# Designing a minibinder against 3-isopropylmalate dehydratase

The target is 3-isopropylmalate dehydratase from the Terrabacteria group.

Target sequence: MILEGAAVVIRQDNIDTDVLYPGSYLNIADPEQMKPYLFEGLDPSLRDQLGRPTILVVGENFGTGSSREHVPHAMLAWGIRCVLGKSFARIFYRNCINLGLPAIVCPEAVDAAEPGVTVRIDTDTGTVHVGDATFQAVPLPSFMRDMLASGGLVDWARRRLAEAG

Starting binder sequence: MSKLEEIKDYLLEITDLLLDPEWEKMEKKIVKLMKKAAKVVAKDKKDRKKIIKEEKKNLKENGPEAFESFVLHLLVYPKRKNQ

In silico complex, binder last:
Amino acid sequence: MILEGAAVVIRQDNIDTDVLYPGSYLNIADPEQMKPYLFEGLDPSLRDQLGRPTILVVGENFGTGSSREHVPHAMLAWGIRCVLGKSFARIFYRNCINLGLPAIVCPEAVDAAEPGVTVRIDTDTGTVHVGDATFQAVPLPSFMRDMLASGGLVDWARRRLAEAG
Amino acid sequence: MSKLEEIKDYLLEITDLLLDPEWEKMEKKIVKLMKKAAKVVAKDKKDRKKIIKEEKKNLKENGPEAFESFVLHLLVYPKRKNQ
């Protein structure tokens, strides 16, 4: 699977889910309605770079704090195709997998990315292109690629159950 | 599908551990999570032990790709066997 988009870069480490999506709007169920609140406590002007296919480029321990599925929901609704990071908080990573948002670790690619640069990720090989530069992430196992293409763990399992019948 | 929802968090933890390049160091933790998920789903202790024996061997032989086999073994094959 090829994931491609313009880089939106957040260099700050240890970004908390509270600054990514405010707790006072957790009652919203429609991801489209969540979009205005993404990055609200961090930097609302980052949303000005969204609306086209995007690779979100982040630092270390991204998505720490409490579990907020609203964050990957809003990211997907904005057209964020993948989060490319140095590392992810476990809760955020699990929410991404659950909802079908790819989260890829490649620290050298993160360091090379500048705002607006085209980033292209081949999940089969783990190859990461940042403009003209090439880096290598760990390739995703086939089951993970299938899960992400299905929209997450639950949708993947439902599809496999239907196919087995 | 209620069984899938009951084990979802165990399965997500297993995927997290399997994506670590050093997942082999976490094998005991992965197997413990597999046992927890199987305890929720399996009909009896005999089937649970058989599932874990087979899927632990599969994990050692195939690494992270064994995840799909484990999930299907828990969710699909017991249902098909009962029909």
């Amino acid at each position: 699977m090829i994931l491609e988009g313009a880089a939106v870069v957040i260099r700050q480490d240890n970004i908390d889910t509270d600054v990514l999506y405010p707790g006072s709007y957790l009652n919203i169920a429609d991801p489209e309605q969540m979009k205005p609140y993404l990055f609200e406590g961090l930097d609302p002007s980052l949303r000005d770079q969204l609306g086209r296919p995007t690779i979100l480029v982040v630092g270390e321990n991204f998505g720490t704090g409490s579990s907020r599925e609203h964050v990957p929901h809003a990211m997907l609704a904005w057209g964020i195709r993948c989060v490319l990071g140095k590392s992810f908080a476990r809760i955020f990573y699990r929410n991404c997998i659950n909802l079908g948002l790819p989260a890829i670790v490649c620290p050298e690619a993160v360091d090379a990315a500048e705002p607006g640069v085209t980033v292209r990720i081949d999940t089969d090989t783990g190859t990461v292109h940042v403009g003209d530069a090439t880096f290598q992430a760990v390739p995703l196992p086939s089951f993970m690629r299938d899960m992400l293409a299905s929209g997450g763990l639950v949708d993947w399992a439902r599809r496999r159950l239907a196919e087995a019948g | 599908m209620s069984k899938l929802e009951e084990i979802k968090d165990y399965l997500l933890e297993i995927t997290d551990l399997l994506l670590d390049p050093e997942w082999e160091k976490m094998e005991k933790k992965i197997v413990k999570l597999m046992k927890k998920a199987a305890k929720v789903v399996a009909k009896d202790k005999k089937d649970r032990k058989k599932i874990i024996k087979e899927e632990k061997k599969n994990l050692k032989e195939n690494g992270p790709e064994a995840f799909e086999s484990f999930v299907l073994h828990l969710l699909v094959y017991p249902k098909r066997k009962n029909q």

All structures and outcomes here are computed rather than measured, so real binding may differ.

## Trial 1: E68A

Binder Glu68, in helix 4, lies against target Trp156 and forms a salt bridge with target Arg160. Upon E68A, the complex is predicted to form about as readily, so the starting design remains the parent sequence, the one on which each trial builds.

Alanine keeps only the Trp156 contact. Elsewhere, binder Leu75 reaches target Ala157 while binder Val76 leaves target Leu161, an adjustment that may offset the missing bridge.

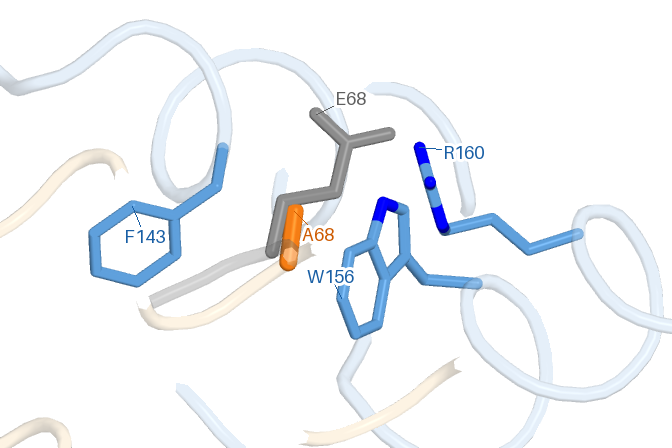
E68A, with the old side chain in gray, the new one in orange, and target Phe143, Trp156 and Arg160 in blue. In every panel, a dashed line is a polar contact in that particular model; some don't hold up in repeat predictions, and the text doesn't count them.

## Trial 2: L75V

Binder Leu75, further along helix 4, only grazes target Leu161. The predicted binding outcome for L75V, compared with the parent sequence, is a wash, and leucine stays.

The smaller valine also grazes Leu161, suggesting there is little packing to lose. A salt bridge appears between binder Glu5 and target Arg158, while that between binder Glu13 and target Arg94 disappears.

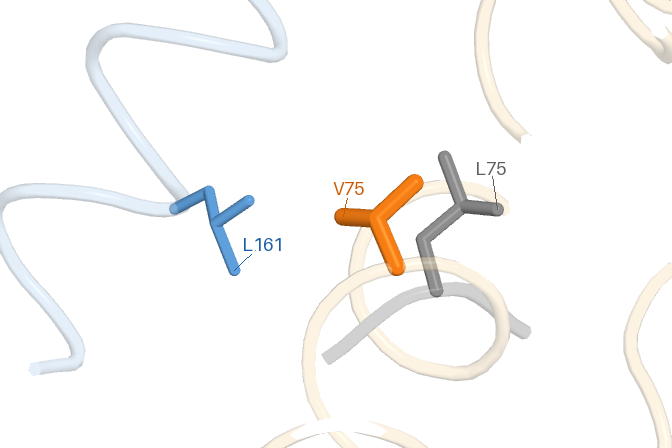
L75V beside target Leu161.

## Trial 3: T15I

Binder Thr15, in helix 1, rests against target Phe143 and Met144. With T15I, the binder is expected to bind more readily, and this variant becomes the parent sequence.

Isoleucine keeps Phe143 and exchanges Met144 for target Ile97 and Met147. Like threonine it branches near the backbone, but it is larger and has no hydroxyl. That probably suits this hydrophobic patch enough to outweigh losses elsewhere, including binder Leu11's contact with target Leu153.

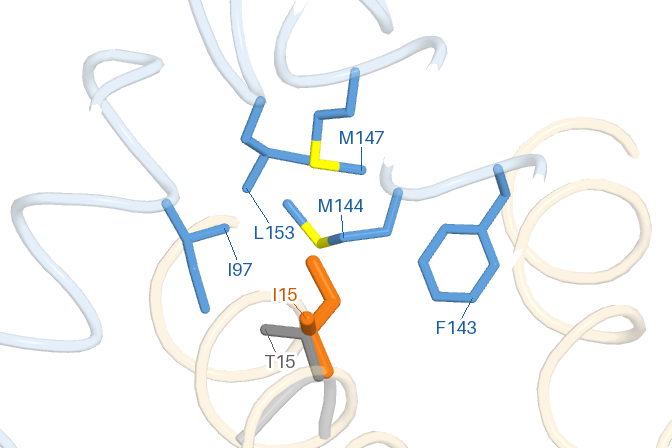
T15I among target Ile97, Phe143, Met144 and Met147.

## Trial 4: L75V

Binder Leu75 now sits against target Leu161. In this setting, L75V disfavors binding in the prediction and is dropped.

Valine hardly reaches Leu161, and binder Glu65 loses its packing against target Pro141 and Ser142. Unlike in trial 2, leucine has a close contact to give up, which may be why shortening it now matters.

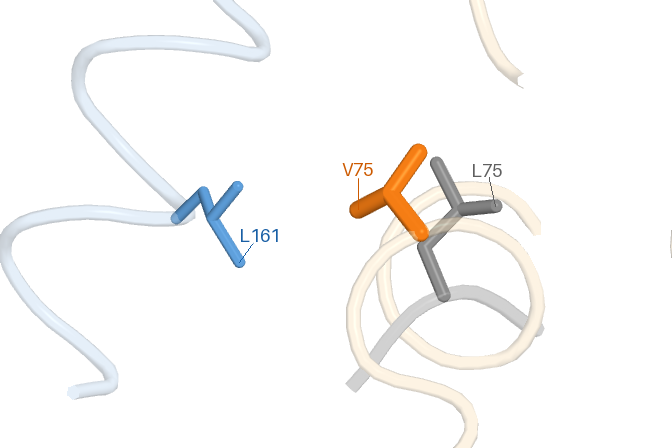
L75V next to target Leu161.

## Trial 5: E5M and R80L

Binder Glu5, in helix 1, brushes target Val154, while binder Arg80, in helix 4, has no lasting contact with the target. Upon E5M and R80L together, the modelled complex forms more readily, and both enter the parent sequence.

Methionine settles against Val154, plausibly a better nonpolar partner than glutamate, while the new leucine finds no steady partner. Neither substitution is tested alone, so the gain belongs to the pair.

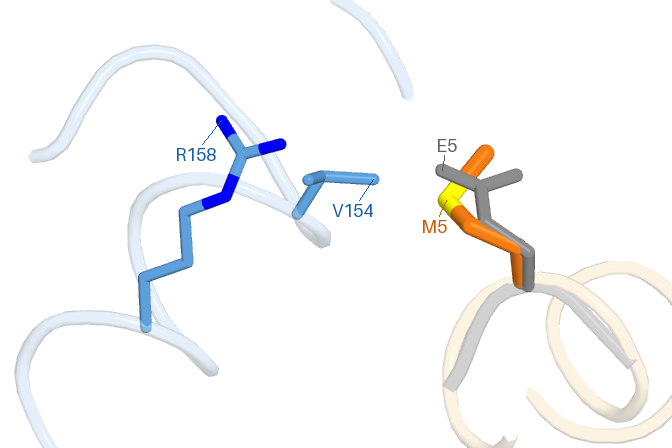
E5M near target Val154 and Arg158.

## Trial 6: F67Y

Binder Phe67, in helix 4, nestles among target Phe143, Met147, Leu153 and Trp156. The computed binding outcome for F67Y, relative to the parent sequence, is a loss, so phenylalanine stays.

Tyrosine retains only Phe143 and Met147, and binder Glu65 loses its hydrogen bond to the Phe143 backbone. The added hydroxyl is probably hard to accommodate among nonpolar neighbors.

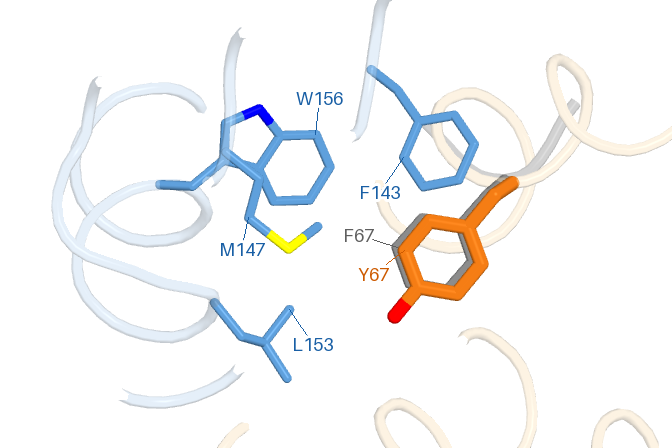
F67Y among target Phe143, Met147, Leu153 and Trp156.

## Trial 7: E68F

Binder Glu68 still touches target Trp156 and pairs with target Arg160. Carrying E68F, the binder is predicted to bind far less readily, and the substitution is discarded.

The variant cannot be placed reliably, so its contacts are unknown. Losing the charge pair while adding a bulky ring is a possible cause.

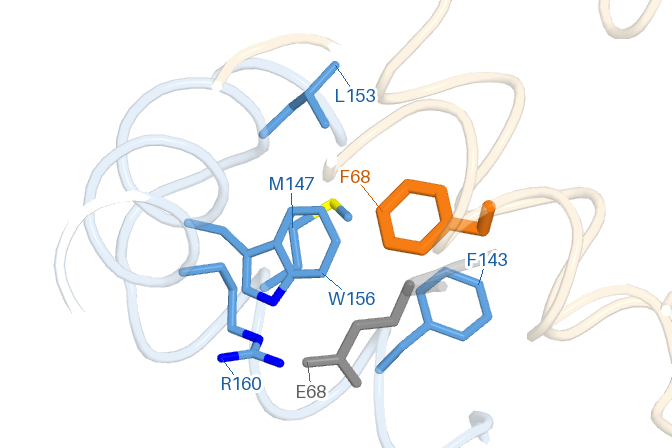
E68F, overlaid on the parent's pose, near target Phe143, Trp156 and Arg160.

## Trial 8: E65Q

Binder Glu65, in helix 4, lies against target Pro141 and Ser142, hydrogen bonding to the serine side chain and to the target backbone at Ser142 and Phe143. E65Q at this site strongly disfavors predicted binding and is rejected.

Glutamine keeps only the bond to the serine side chain. Since size hardly changes, the carboxylate is probably what matters: it accepts hydrogen bonds through both oxygens and suits the exposed backbone NH groups where a target helix begins.

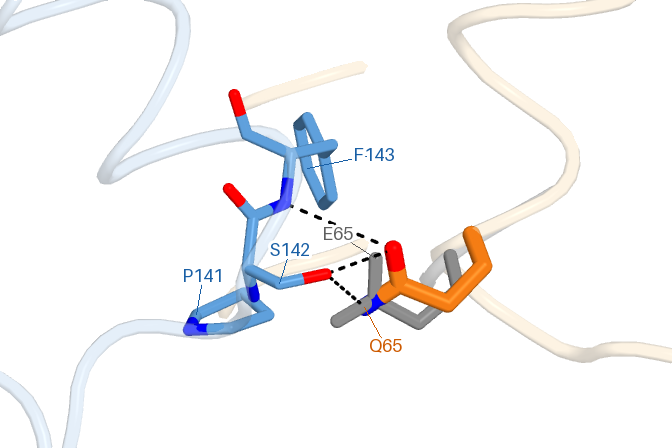
E65Q beside target Pro141, Ser142 and Phe143.

## Trial 9: L19Y

Binder Leu19, in helix 1, fits against target Tyr93, Pro141 and Met144. Upon L19Y, the complex is expected to form less readily, and the parent sequence stands.

Tyrosine keeps Tyr93 and Met144 but trades Pro141 for target Leu140. Its long, flat side chain may fit this spot less well than branched leucine.

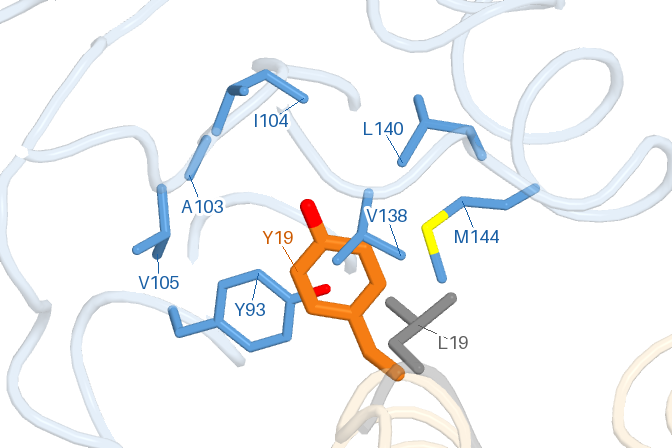
L19Y near target Tyr93, Val138, Leu140 and Met144.

## Trial 10: L19H

Histidine next replaces binder Leu19, between target Tyr93, Pro141 and Met144. Against the parent sequence, the predicted binding outcome for L19H is a loss, so leucine remains.

Histidine packs much as tyrosine does and hydrogen bonds to Tyr93, while binder Glu65 loses its bond to the target Phe143 backbone. The new polar bond apparently cannot repay the disturbed fit.

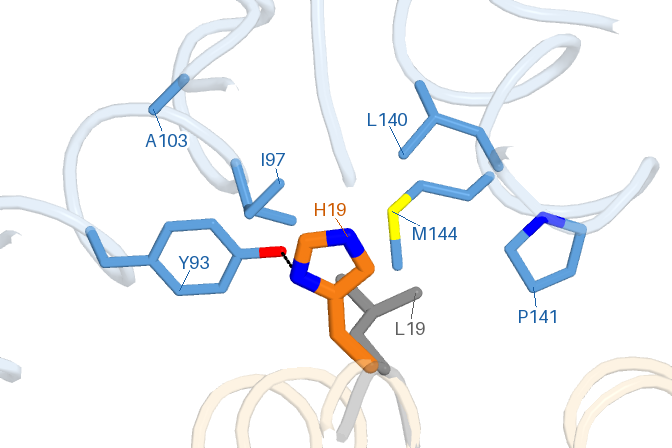
L19H near target Tyr93, Leu140, Pro141 and Met144.

## Trial 11: L19F

L19F puts a wholly nonpolar ring where binder Leu19 meets target Tyr93, Pro141 and Met144. The modelled binder now binds far less readily, and the substitution is set aside.

No dependable arrangement emerges, so contacts cannot explain the result. Taken with the other rings, it suggests that shape matters here as well as polarity.

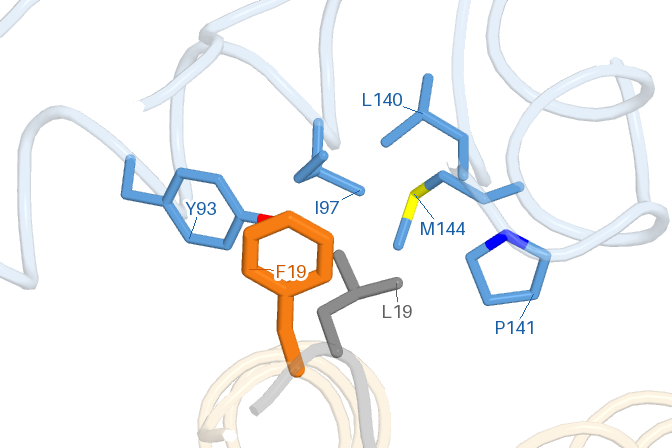
L19F with target Tyr93, Ile97, Pro141 and Met144.

## Trial 12: D16E

Binder Asp16, in helix 1, forms salt bridges with target Arg90 and Arg94 and touches target Tyr93. D16E within this region is predicted to favor binding and joins the parent sequence.

Glutamate preserves these interactions and also lies against Arg90. Its extra methylene probably lets the charge reach the arginines more comfortably. Binder Pro64 also meets target Pro141, although binder Lys29 comes near the similarly charged Arg90.

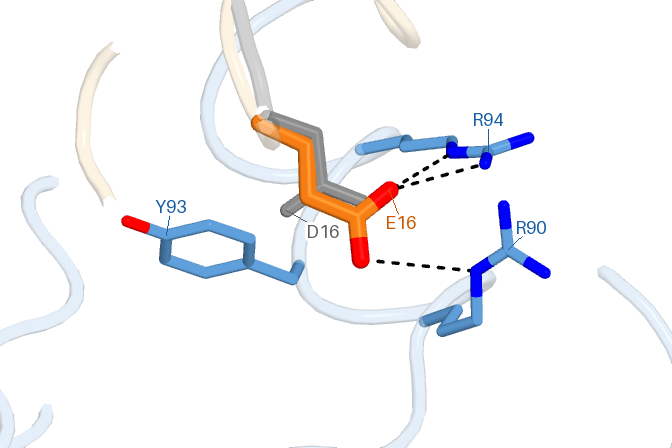
D16E beside target Arg90, Tyr93 and Arg94.

## Trial 13: E68A

Binder Glu68 maintains its contacts with target Trp156 and Arg160, and now sits near the negative target Asp146. Upon E68A, the computed complex forms far less readily, so glutamate stays.

The variant has no trustworthy placement, and contacts do not explain the difference from trial 1. The glutamate's value seems to depend on the surrounding sequence, so a neutral result need not carry over.

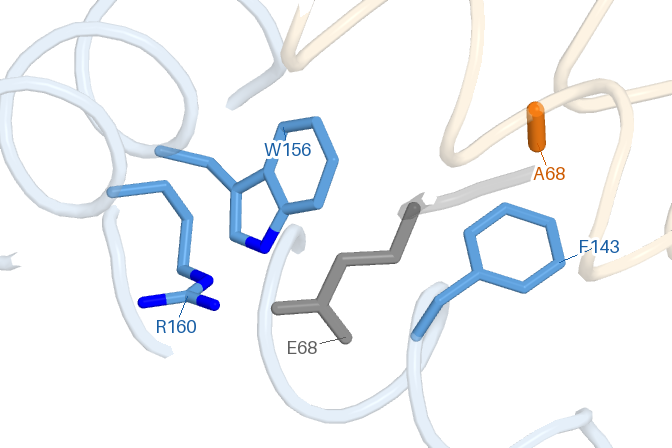
E68A, overlaid on the parent's pose, near target Phe143, Trp156 and Arg160.

## Trial 14: F67Y

Binder Phe67 now contacts target Phe143, Met147 and Trp156. The expected binding outcome for F67Y is a large loss against the parent sequence, which is retained.

Tyrosine gives up Met147 this time. Among other shifts, target Phe143 loses both its packing with binder Ile15 and its backbone bond to binder Glu65. As in trial 6, the hydroxyl appears to unsettle neighboring interactions.

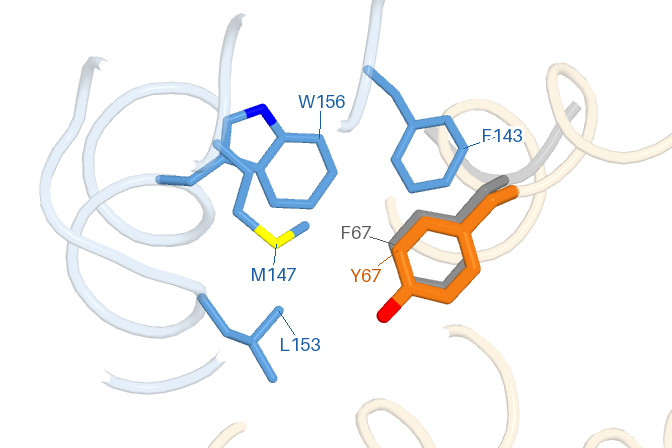
F67Y with target Phe143, Met147, Leu153 and Trp156.

## Trial 15: F70L

Binder Phe70, in helix 4, makes no consistent target contact. With F70L, the binder is predicted to bind less readily, so phenylalanine is kept.

Leucine makes none either. Binder Phe67 gains target Leu153 and binder Lys8 loses target Asn98, which offers no clear explanation. The ring may support the binder's own fold.

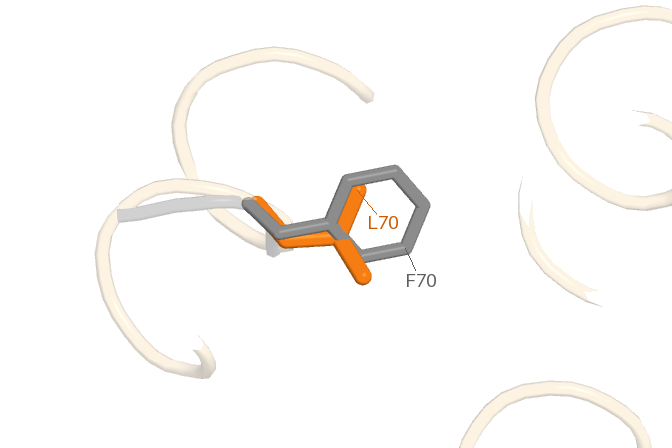
F70L, with no target residue close enough to draw.

## Trial 16: P78A

Binder Pro78, late in helix 4, also lacks a steady target partner. P78A favors binding in the prediction and is carried into the parent sequence.

Alanine adds no contact that would explain this. Proline cannot donate a backbone hydrogen bond and tends to bend helices, so alanine may steady helix 4.

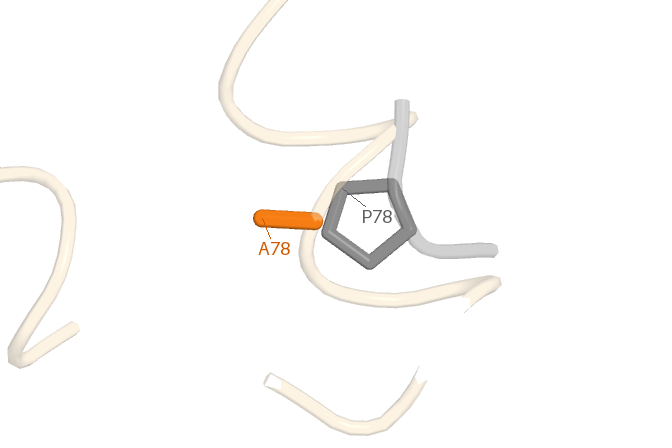
P78A, with no target residue within drawing range.

## Trial 17: L19D

L19D introduces a charge where binder Leu19 touches target Tyr93, Pro141 and Met144. Upon this substitution, the complex is predicted to form far less readily, and leucine stays.

Aspartate touches and hydrogen bonds to Tyr93 but loses Pro141 and Met144. Binder Pro21 also leaves target Val138, among other shifts. Burying a short, charged side chain on this largely nonpolar surface is probably costly.

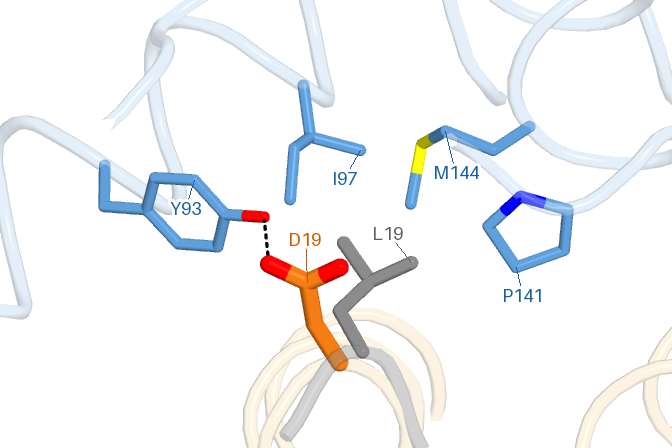
L19D near target Tyr93, Ile97, Pro141 and Met144.

## Trial 18: L19F

Binder Leu19 still rests on target Tyr93, Pro141 and Met144. The modelled binding outcome for L19F, compared with the current parent sequence, is a loss, and it is not adopted.

The ring contacts target Val138, Leu140 and Pro141, leaving Tyr93 and Met144. Binder Ile15 and Glu65 lose interactions with target Phe143, again suggesting a poor steric fit.

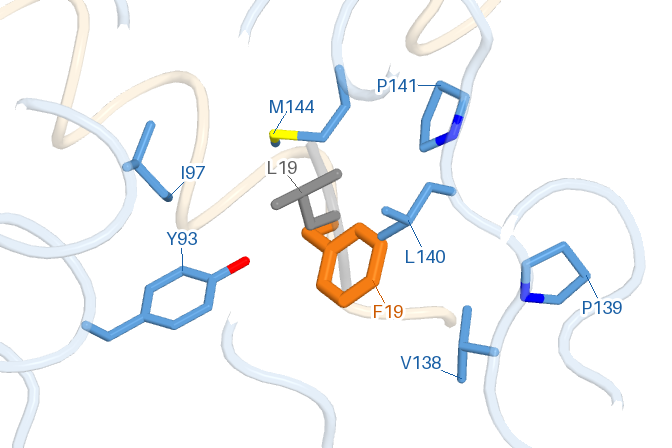
L19F among target Tyr93, Val138, Leu140, Pro141 and Met144.

## What the target wants from a binder

The best design carries E5M, T15I, D16E, P78A and R80L. Its predicted binding is far better than that of the starting design, and its interface is modelled with confidence.

Final binder sequence: MSKLMEIKDYLLEIIELLLDPEWEKMEKKIVKLMKKAAKVVAKDKKDRKKIIKEEKKNLKENGPEAFESFVLHLLVYAKLKNQ

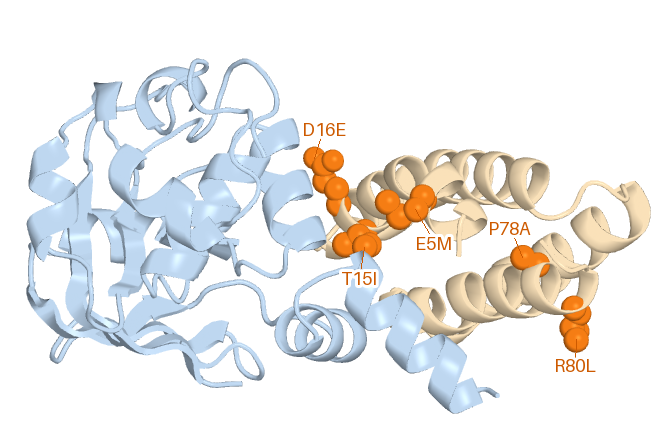
The final complex, with the target pale blue, the binder pale orange and the substituted side chains as orange spheres.

The predictions favor hydrophobic packing from binder helices 1 and 4: Ile15 against target Ile97, Phe143 and Met147; Leu19 against target Tyr93, Pro141 and Met144; Phe67 against target Phe143, Met147 and Trp156; and Leu75 reaching target Leu161.

Around this core they favor acidic binder residues: Glu16 for target Arg90 and Arg94, Glu65 for the target backbone at Ser142 and Phe143, and Glu68 for target Arg160. They also prefer binder Phe70 and Ala78, perhaps for structural support, and Met5 with Leu80 as a pair.

They disfavor rings or aspartate at binder position 19, tyrosine at 67 and glutamine at 65. Shortening binder Glu68 or Leu75, tolerated at the start, is also disfavored in the later parent sequences tested.